# Mutating a minibinder against translation initiation factor IF-3

The target was IF-3 from Prochlorococcus marinus: MPPRPRFDRRAPVRELPNINDRIKYPQLRVVDADGTQLGVINREAALEVAQERELDLVLVSEKANPPVCRIMNYGKFKFEQEKKAKEAKKKSHQTEVKEVKMRYKIDQHDYEVRINQATRFLKAGDKVKCTVIFRGREIQHTNLAESLLARMAKDLEEQAEVQQTPKREGRNMIMFLTPRKTPLIKNEKEVTTSAKAERTIS

The starting design was a 92-residue minibinder: GEELEFEVFMIKDIDDEDYGPDEVLMLVFVAVEGKNGVKLASFLVDMKNGELTELPLDELKEDYIEQIEEWIRENIDDFYDYVMRRREEAAQ

Predicted structure:
Amino acid sequence: MPPRPRFDRRAPVRELPNINDRIKYPQLRVVDADGTQLGVINREAALEVAQERELDLVLVSEKANPPVCRIMNYGKFKFEQEKKAKEAKKKSHQTEVKEVKMRYKIDQHDYEVRINQATRFLKAGDKVKCTVIFRGREIQHTNLAESLLARMAKDLEEQAEVQQTPKREGRNMIMFLTPRKTPLIKNEKEVTTSAKAERTIS
Amino acid sequence: GEELEFEVFMIKDIDDEDYGPDEVLMLVFVAVEGKNGVKLASFLVDMKNGELTELPLDELKEDYIEQIEEWIRENIDDFYDYVMRRREEAAQ
Repeated sequence: MPPRPRFDRRAPVRELPNINDRIKYPQLRVVDADGTQLGVINREAALEVAQERELDLVLVSEKANPPVCRIMNYGKFKFEQEKKAKEAKKKSHQTEVKEVKMRYKIDQHDYEVRINQATRFLKAGDKVKCTVIFRGREIQHTNLAESLLARMAKDLEEQAEVQQTPKREGRNMIMFLTPRKTPLIKNEKEVTTSAKAERTIS
Repeated sequence: GEELEFEVFMIKDIDDEDYGPDEVLMLVFVAVEGKNGVKLASFLVDMKNGELTELPLDELKEDYIEQIEEWIRENIDDFYDYVMRRREEAAQ
């Protein structure tokens, strides 16, 4: 079953969650720092529990009924998450990312050059950042850039996975391709018996 | 049967000197409903380099992590638009 997220795309997501006295709901389901449920209690009792532990009451699920709060040291939580994020970013840069740039009205010859470049990068194990550059008023033609990048994704589908569909980034439209570890398997029903035999021959 | 339920409760735009004004590095915080309470997770979304990485908070089933990551990827334009709107509002 697909997940059912509680994310309202049109409502603002707070940069800062409601914390302590900012929480105004009269009844709350309170979860201890380790994720264990403390039960449904009134707002005042929840605030007292957090205060006695010298921790914070943090609203983590506003749309639940009753809303859910987690007890934690919010300052420490925020600081540690930012620190982990910066460290993870540094470690992830070991993988090379190569850029292939083009205009949305690229001709067929230049398109093939770009495909060959992307193929070489993907074979080398590099990610490929596919960038369509807009000039002046061209930024109003994002549909054409999306179509170009979709074509590129299809032409490279045996060598790469699309990490994210094309998106705007300023004056550019950007798509990322990641090398496949194994080739995409096609014709699933026809290959079932052959896959077993292939193993034994090698 | 049981379905994975989660709520995005915070998005933090990370300021990093290597990122230009149209490039986004963000943390997405989710609360995951479970039988034994609510578990928290965070995901580092690096849109410049095309990386999406779970930063562990609570223990979660790997299957849940993978489903949330897939959902974030499917909705990445909404996250980008949110961050860029917030940056525009802050610059006014």

The binder laid its four-stranded sheet across two neighbouring target surfaces: strands bearing Val60 and Arg70, and a helix bearing Phe77, Gln81, Ala85 and Lys89. Its first strand and its helix also met the target's N-terminal loop, rich in proline and arginine. Nothing here was measured; every structure and every effect was predicted. Each trial mutated the incumbent, the best binder so far, and was compared with it.

## Trial 1

Three mutations came together: phenylalanine 9 to serine, glutamine 67 to isoleucine and aspartate 78 to glutamate. Phe9, on the first strand, had rested against target Val60. In the helix, Gln67 had no lasting target contact, while Asp78 paired with target Arg9.

Predicted binding was slightly improved, and this became the incumbent. Ser9 stayed against Val60 and hydrogen-bonded to its backbone, Glu78 kept the salt bridge and reached target Phe7, and Ile67 remained off the interface. No single mutation could be credited.

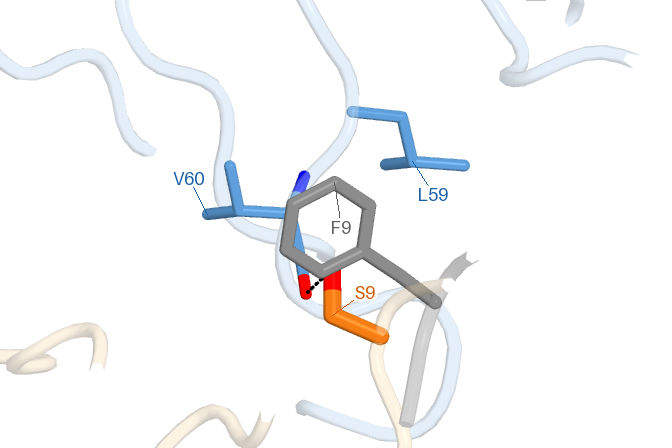
Phenylalanine 9 to serine beside target Leu59 and Val60, with the old side chain gray, the new one orange and target residues blue. Here and below, any dashes link polar atoms that lie close in one sampled model; the text counts only contacts that most of the models share.

## Trial 2

The mutations were lysine 39 to phenylalanine, on the third strand, and glutamate 78 to aspartate. Lys39 had grazed target Arg70, and Glu78 had engaged target Phe7 and Arg9.

Predicted binding was essentially unchanged, so the incumbent stayed. Phe39 likewise only grazed Arg70, while Asp78 paired with target Arg6 in a shifted pose. The arginine-rich loop apparently offered a partner to either acid.

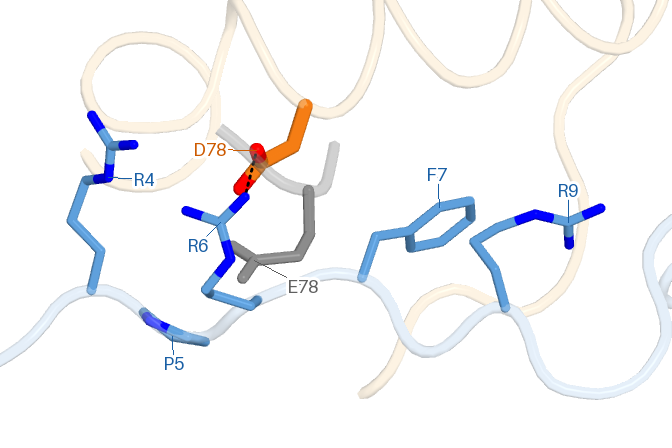
Glutamate 78 to aspartate, with target Arg6, Phe7 and Arg9.

## Trial 3

Isoleucine 14 to phenylalanine altered a loop residue that lay against target Lys86.

The mutation reduced predicted binding and was dropped. The ring touched target Ala85 as well as Lys86, but binder Asp16 and Asp18 lost their salt bridges to target Lys89. The extra bulk may have displaced this acidic loop.

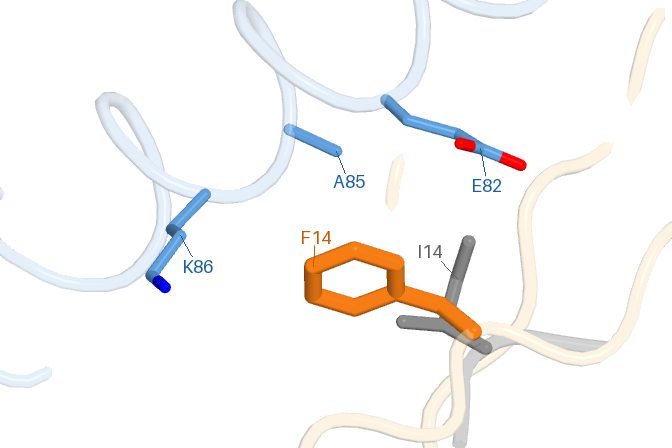
Isoleucine 14 to phenylalanine, near target Glu82, Ala85 and Lys86.

## Trial 4

Serine 9 to phenylalanine restored the starting residue, removing the hydroxyl that bonded to the backbone of target Val60.

There was little change in predicted binding, and serine was retained. Phe9 lay against target Val58 and Val60, so hydrophobic contact plausibly substituted for the hydrogen bond. This argued against serine alone explaining trial 1.

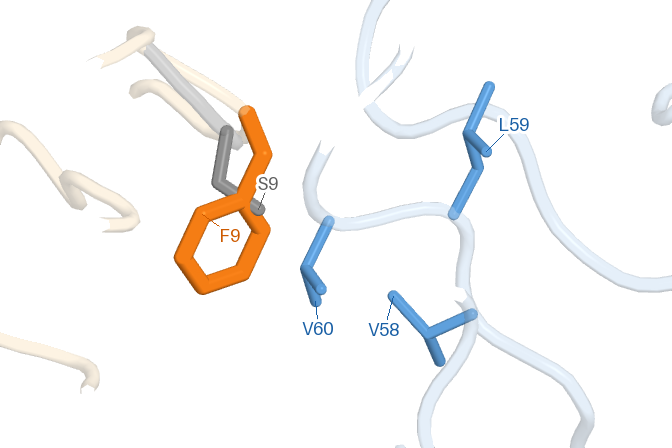
Serine 9 to phenylalanine by target Val58, Leu59 and Val60, with the old binder overlaid on the new pose.

## Trial 5

In the binder's helix, arginine 85 to lysine replaced a side chain that only brushed target Arg9.

Predicted binding stayed level, and the incumbent stood. Lys85 brushed target Glu15 instead. Keeping the charge at a marginal contact probably left little to gain or lose.

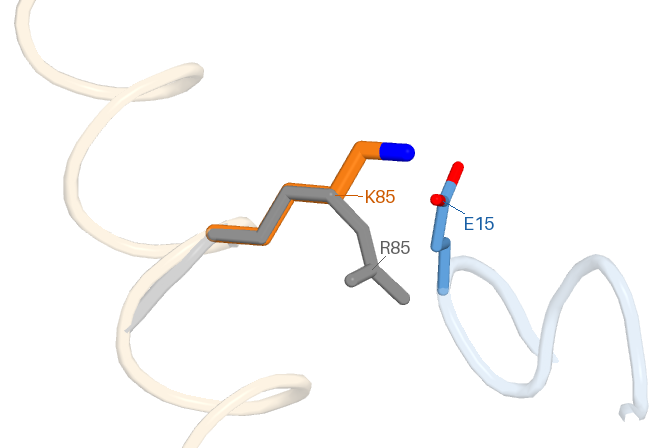
Arginine 85 to lysine, overlaid near target Glu15.

## Trial 6

Aspartate 16 to glutamate lengthened a loop residue that lay against target Lys89 and formed a salt bridge with it.

Predicted binding was probably reduced, and aspartate stayed. Glu16 made only glancing contact with target Lys86, and binder Asp18 also lost its bridge to Lys89. Since the charge was preserved, the likely issue was geometry, with the shorter acid better suited to this loop.

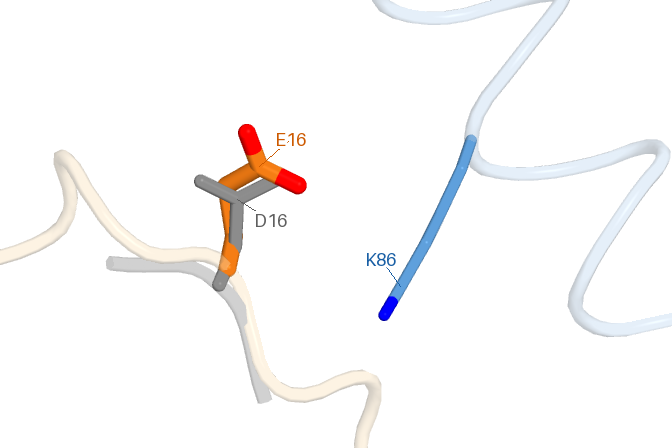
Aspartate 16 to glutamate, overlaid near target Lys86.

## Trial 7

Tryptophan 71 to phenylalanine put a smaller ring at a helix position that sat against target Pro5.

This probably reduced predicted binding and was not kept. Phe71 still met Pro5 and added target Arg4, but in the shifted pose binder Leu40 left target Val60. That distant loss may have mattered; the local contacts offered no clear explanation.

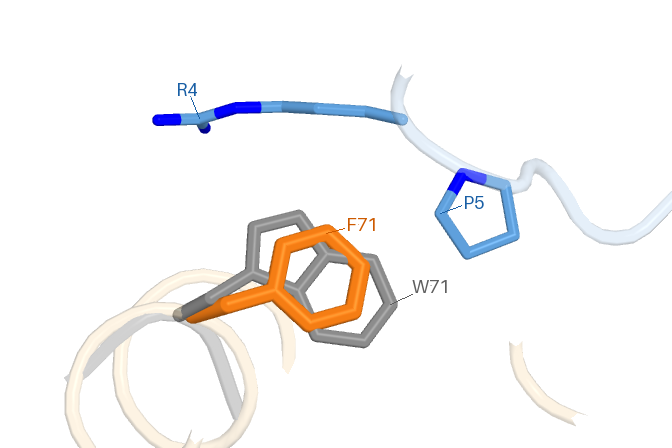
Tryptophan 71 to phenylalanine, overlaid beside target Arg4 and Pro5.

## Trial 8

Phenylalanine 6 to tyrosine added a hydroxyl to a first-strand ring that also touched target Pro5.

With predicted binding about the same, the incumbent remained. Tyr6 had no stable partner, suggesting that its proline contact was dispensable. Binder Asp18 lost its bridge to target Lys89 here too, so that loss was not always costly.

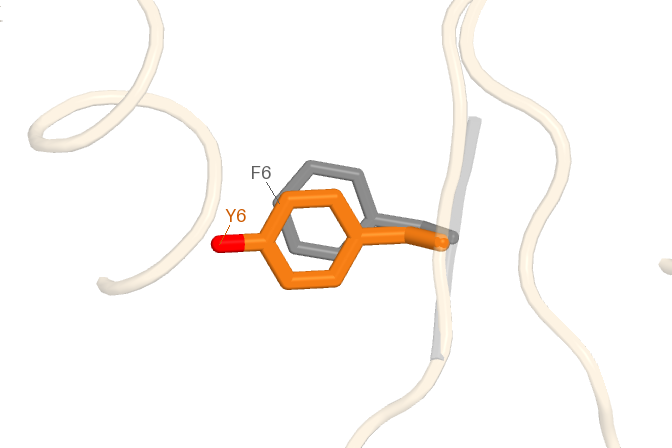
Phenylalanine 6 to tyrosine, overlaid, with no target residue near enough to draw.

## Trial 9

Aspartate 58 to tyrosine was combined with arginine 86 to tyrosine. Asp58, in a loop, had formed a salt bridge with target Arg70; Arg86, in the helix, had skimmed target Val13, Arg14 and Glu15.

Predicted binding was greatly reduced, and both were discarded. Tyr58 only skimmed target Arg70, Phe77 and Gln81, while Tyr86 settled against target Leu16. Binder Asp16 and Asp18 also let go of target Lys89. Lost charge pairing was a plausible cause, though the two mutations could not be separated.

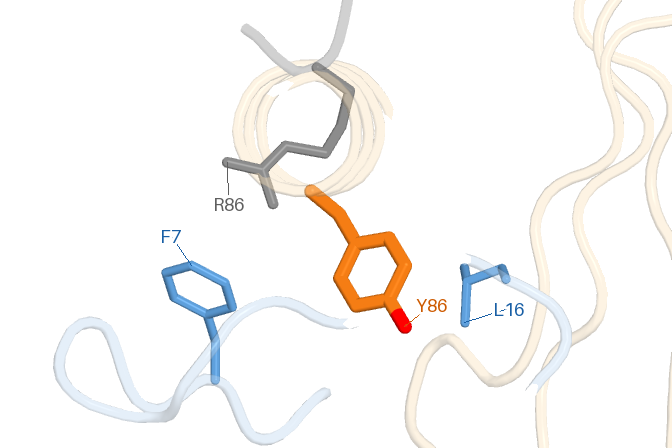
Arginine 86 to tyrosine, overlaid near target Phe7 and Leu16.

## Trial 10

This trial joined lysine 39 to phenylalanine, tryptophan 71 to phenylalanine and arginine 86 to lysine. Trp71 had rested on target Pro5, while Lys39 lightly touched target Arg70, and Arg86 the target stretch from Val13 to Glu15.

Together they left predicted binding unchanged, and none was carried forward. Phe71 kept Pro5, and the other two remained marginal. New hydrogen bonds to target Lys127, Gln163 and Gln164 may have offset any cost of Phe71, or that cost may have been small to begin with.

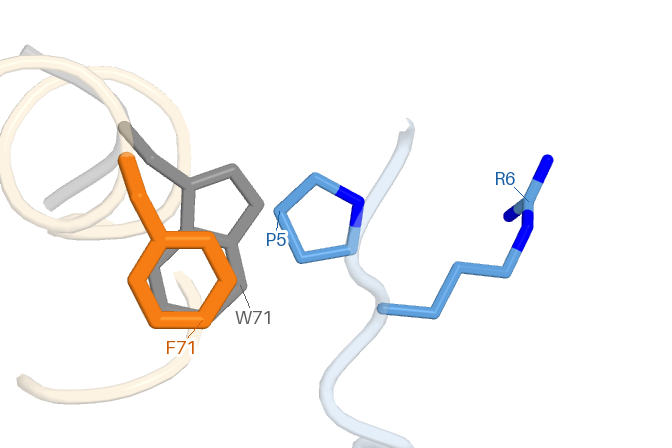
Tryptophan 71 to phenylalanine, overlaid beside target Pro5 and Arg6.

## Trial 11

Near the binder's N-terminus, leucine 4 to glutamate changed a residue in faint contact with target Pro3.

No appreciable change in predicted binding followed, and leucine stayed. Glu4 lay against Pro3 and made a main-chain hydrogen bond with target Arg4. This end of the target changed partners from pose to pose, so such contacts were probably worth little.

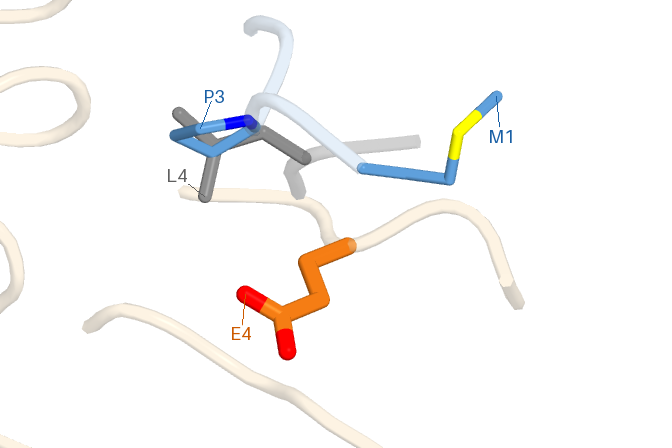
Leucine 4 to glutamate, overlaid near target Met1 and Pro3.

## Trial 12

Leucine 40 to tryptophan enlarged a third-strand residue whose only partner was target Val60.

Predicted binding was improved, giving a new incumbent. Trp40 kept Val60 and reached target Arg70, Met72 and Phe77. The broad indole probably filled space between the target's strands and helix that leucine could not span. Elsewhere, binder Ala31 regained Val60 and binder Arg86 paired with target Glu15.

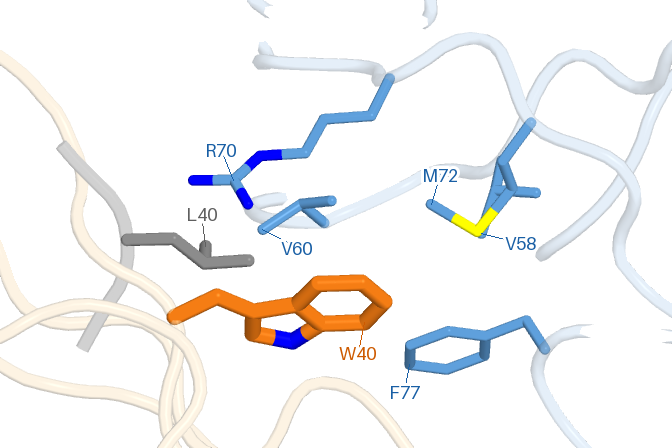
Leucine 40 to tryptophan, among target Val58, Val60, Arg70, Met72 and Phe77.

## Trial 13

Glutamate 3 to valine removed a charge from a loop position with no consistent target partner.

Predicted binding held steady, and the mutation was set aside. Val3 touched target Met1 and Pro2, but as in trial 11, contact with a presumably mobile terminus seemed to add little.

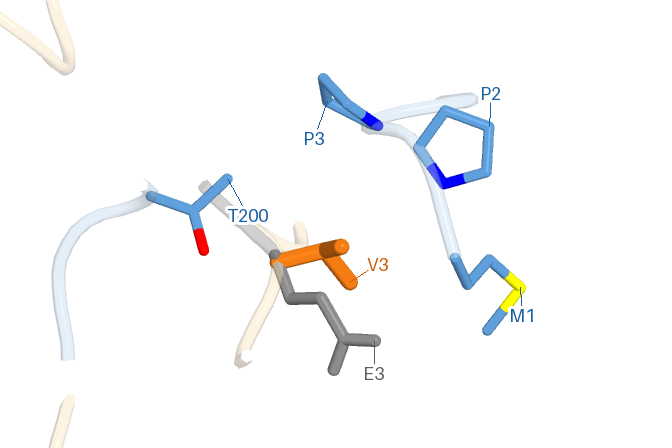
Glutamate 3 to valine, overlaid near target Met1, Pro2, Pro3 and Thr200.

## Trial 14

On the first strand, methionine 10 to phenylalanine replaced a side chain lying against target Tyr74.

The swap left predicted binding much as it was, so methionine remained. Phe10 met target Pro17 instead, and binder Trp40 lost target Arg70. This looked like an exchange of comparable hydrophobic contacts.

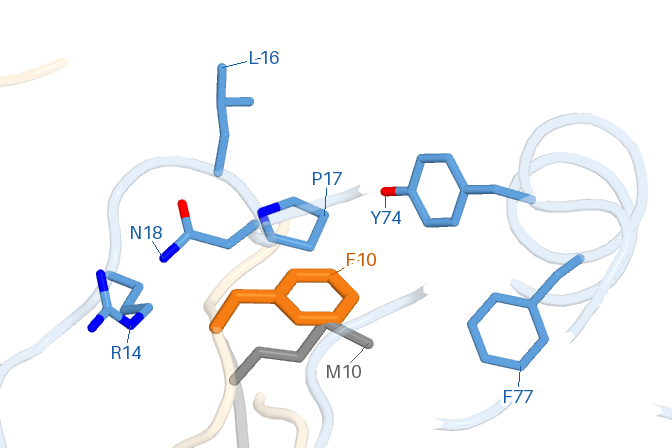
Methionine 10 to phenylalanine, with target Pro17, Tyr74 and Phe77.

## Trial 15

Lysine 12 to arginine kept a positive charge on the first strand, where Lys12 sat near the similarly charged target Lys78.

Slightly improved predicted binding made this the incumbent. Arg12 was still near that charge, but it lay along Lys78, hydrogen-bonded to its backbone and formed a salt bridge with target Glu82. These attractions may have outweighed the repulsion.

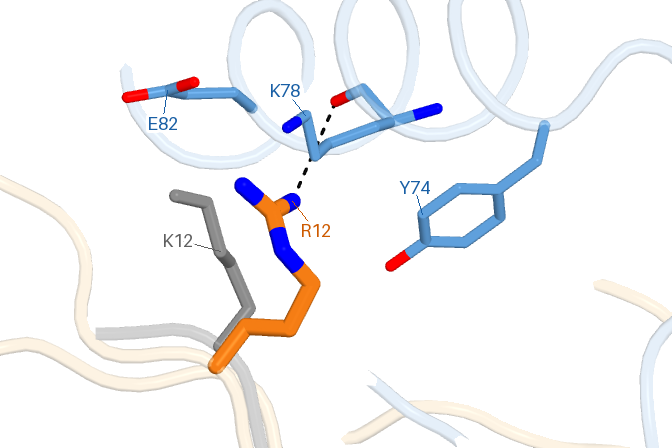
Lysine 12 to arginine, with target Tyr74, Lys78 and Glu82.

## Trial 16

Phenylalanine 6 to leucine came with arginine 12 to lysine. Phe6 by then had no lasting target contact, while Arg12 engaged target Lys78 and Glu82.

Predicted binding was slightly improved, and both mutations were kept. Lys12 also bridged to Glu82, so that pairing did not require arginine. Leu6 was the only difference from the design adopted in trial 12, which pointed to it as the useful change. It made no steady target contact, however, so any benefit was presumably indirect.

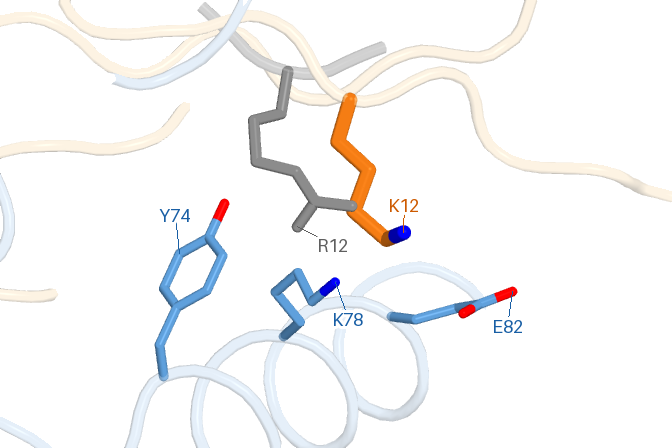
Arginine 12 to lysine, with target Tyr74, Lys78 and Glu82.

## Trial 17

Leucine 27 to tryptophan was paired with tyrosine 82 to methionine. Leu27, on the second strand, had fitted against target Gln81 and Ala85. Tyr82, in the helix, had touched target Val13 and bonded to the backbone of target Arg14.

The pair sharply reduced predicted binding and was rejected. Trp27 found no additional partners, while Met82 gave up the tyrosine's contacts for target Phe7. Crowding against the target helix, the missing hydroxyl, or both could have been responsible.

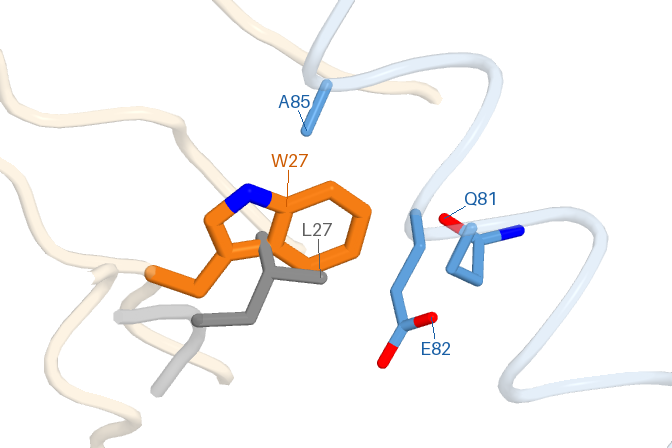
Leucine 27 to tryptophan, against target Gln81, Glu82 and Ala85.

## The final design and what the target wants

The best design came from trial 16: GEELELEVSMIKDIDDEDYGPDEVLMLVFVAVEGKNGVKWASFLVDMKNGELTELPLDELKEDYIEIIEEWIRENIDEFYDYVMRRREEAAQ

It differed from the start by Leu6, Ser9, Trp40, Ile67 and Glu78. Its predicted binding was greatly improved over the starting design's, and its interface was modelled with confidence.

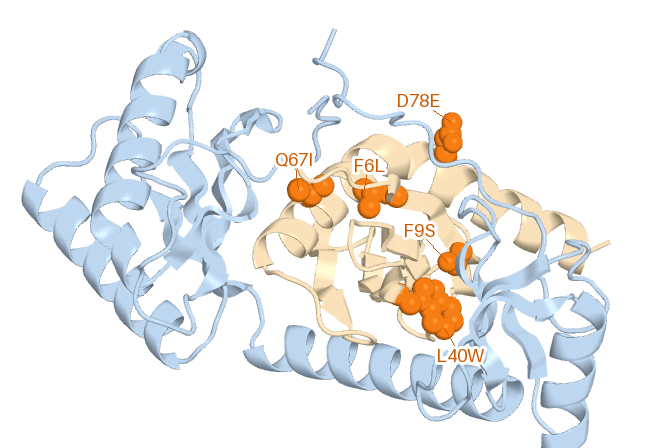
The final complex, with the target pale blue, the binder pale orange and side chains that differ from the start as orange spheres.

The predictions most clearly favored tryptophan at binder position 40, spanning target Val60, Arg70, Met72 and Phe77. Nearby, the hydrophobic binder residues Leu27, Phe29, Leu44 and Leu55 covered the target helix, though none was tested alone. Position 9 accepted either serine or phenylalanine, and leucine appeared mildly preferable at 6.

Around that core, the favored designs matched charges: aspartates at binder positions 16 and 18 for target Lys89, aspartate at 58 for target Arg70, and lysine or arginine at 12 for target Glu82. They also kept binder Trp71 and Tyr82 against the target's N-terminal loop, whereas extra contacts at its very tip brought no predicted gain.

The predictions disfavored phenylalanine at binder position 14 and probably glutamate at 16. They went most strongly against tyrosines at 58 and 86 together, and against tryptophan at 27 combined with methionine at 82. Added bulk seemed useful where it reached more of the hydrophobic surface while leaving the surrounding salt bridges intact.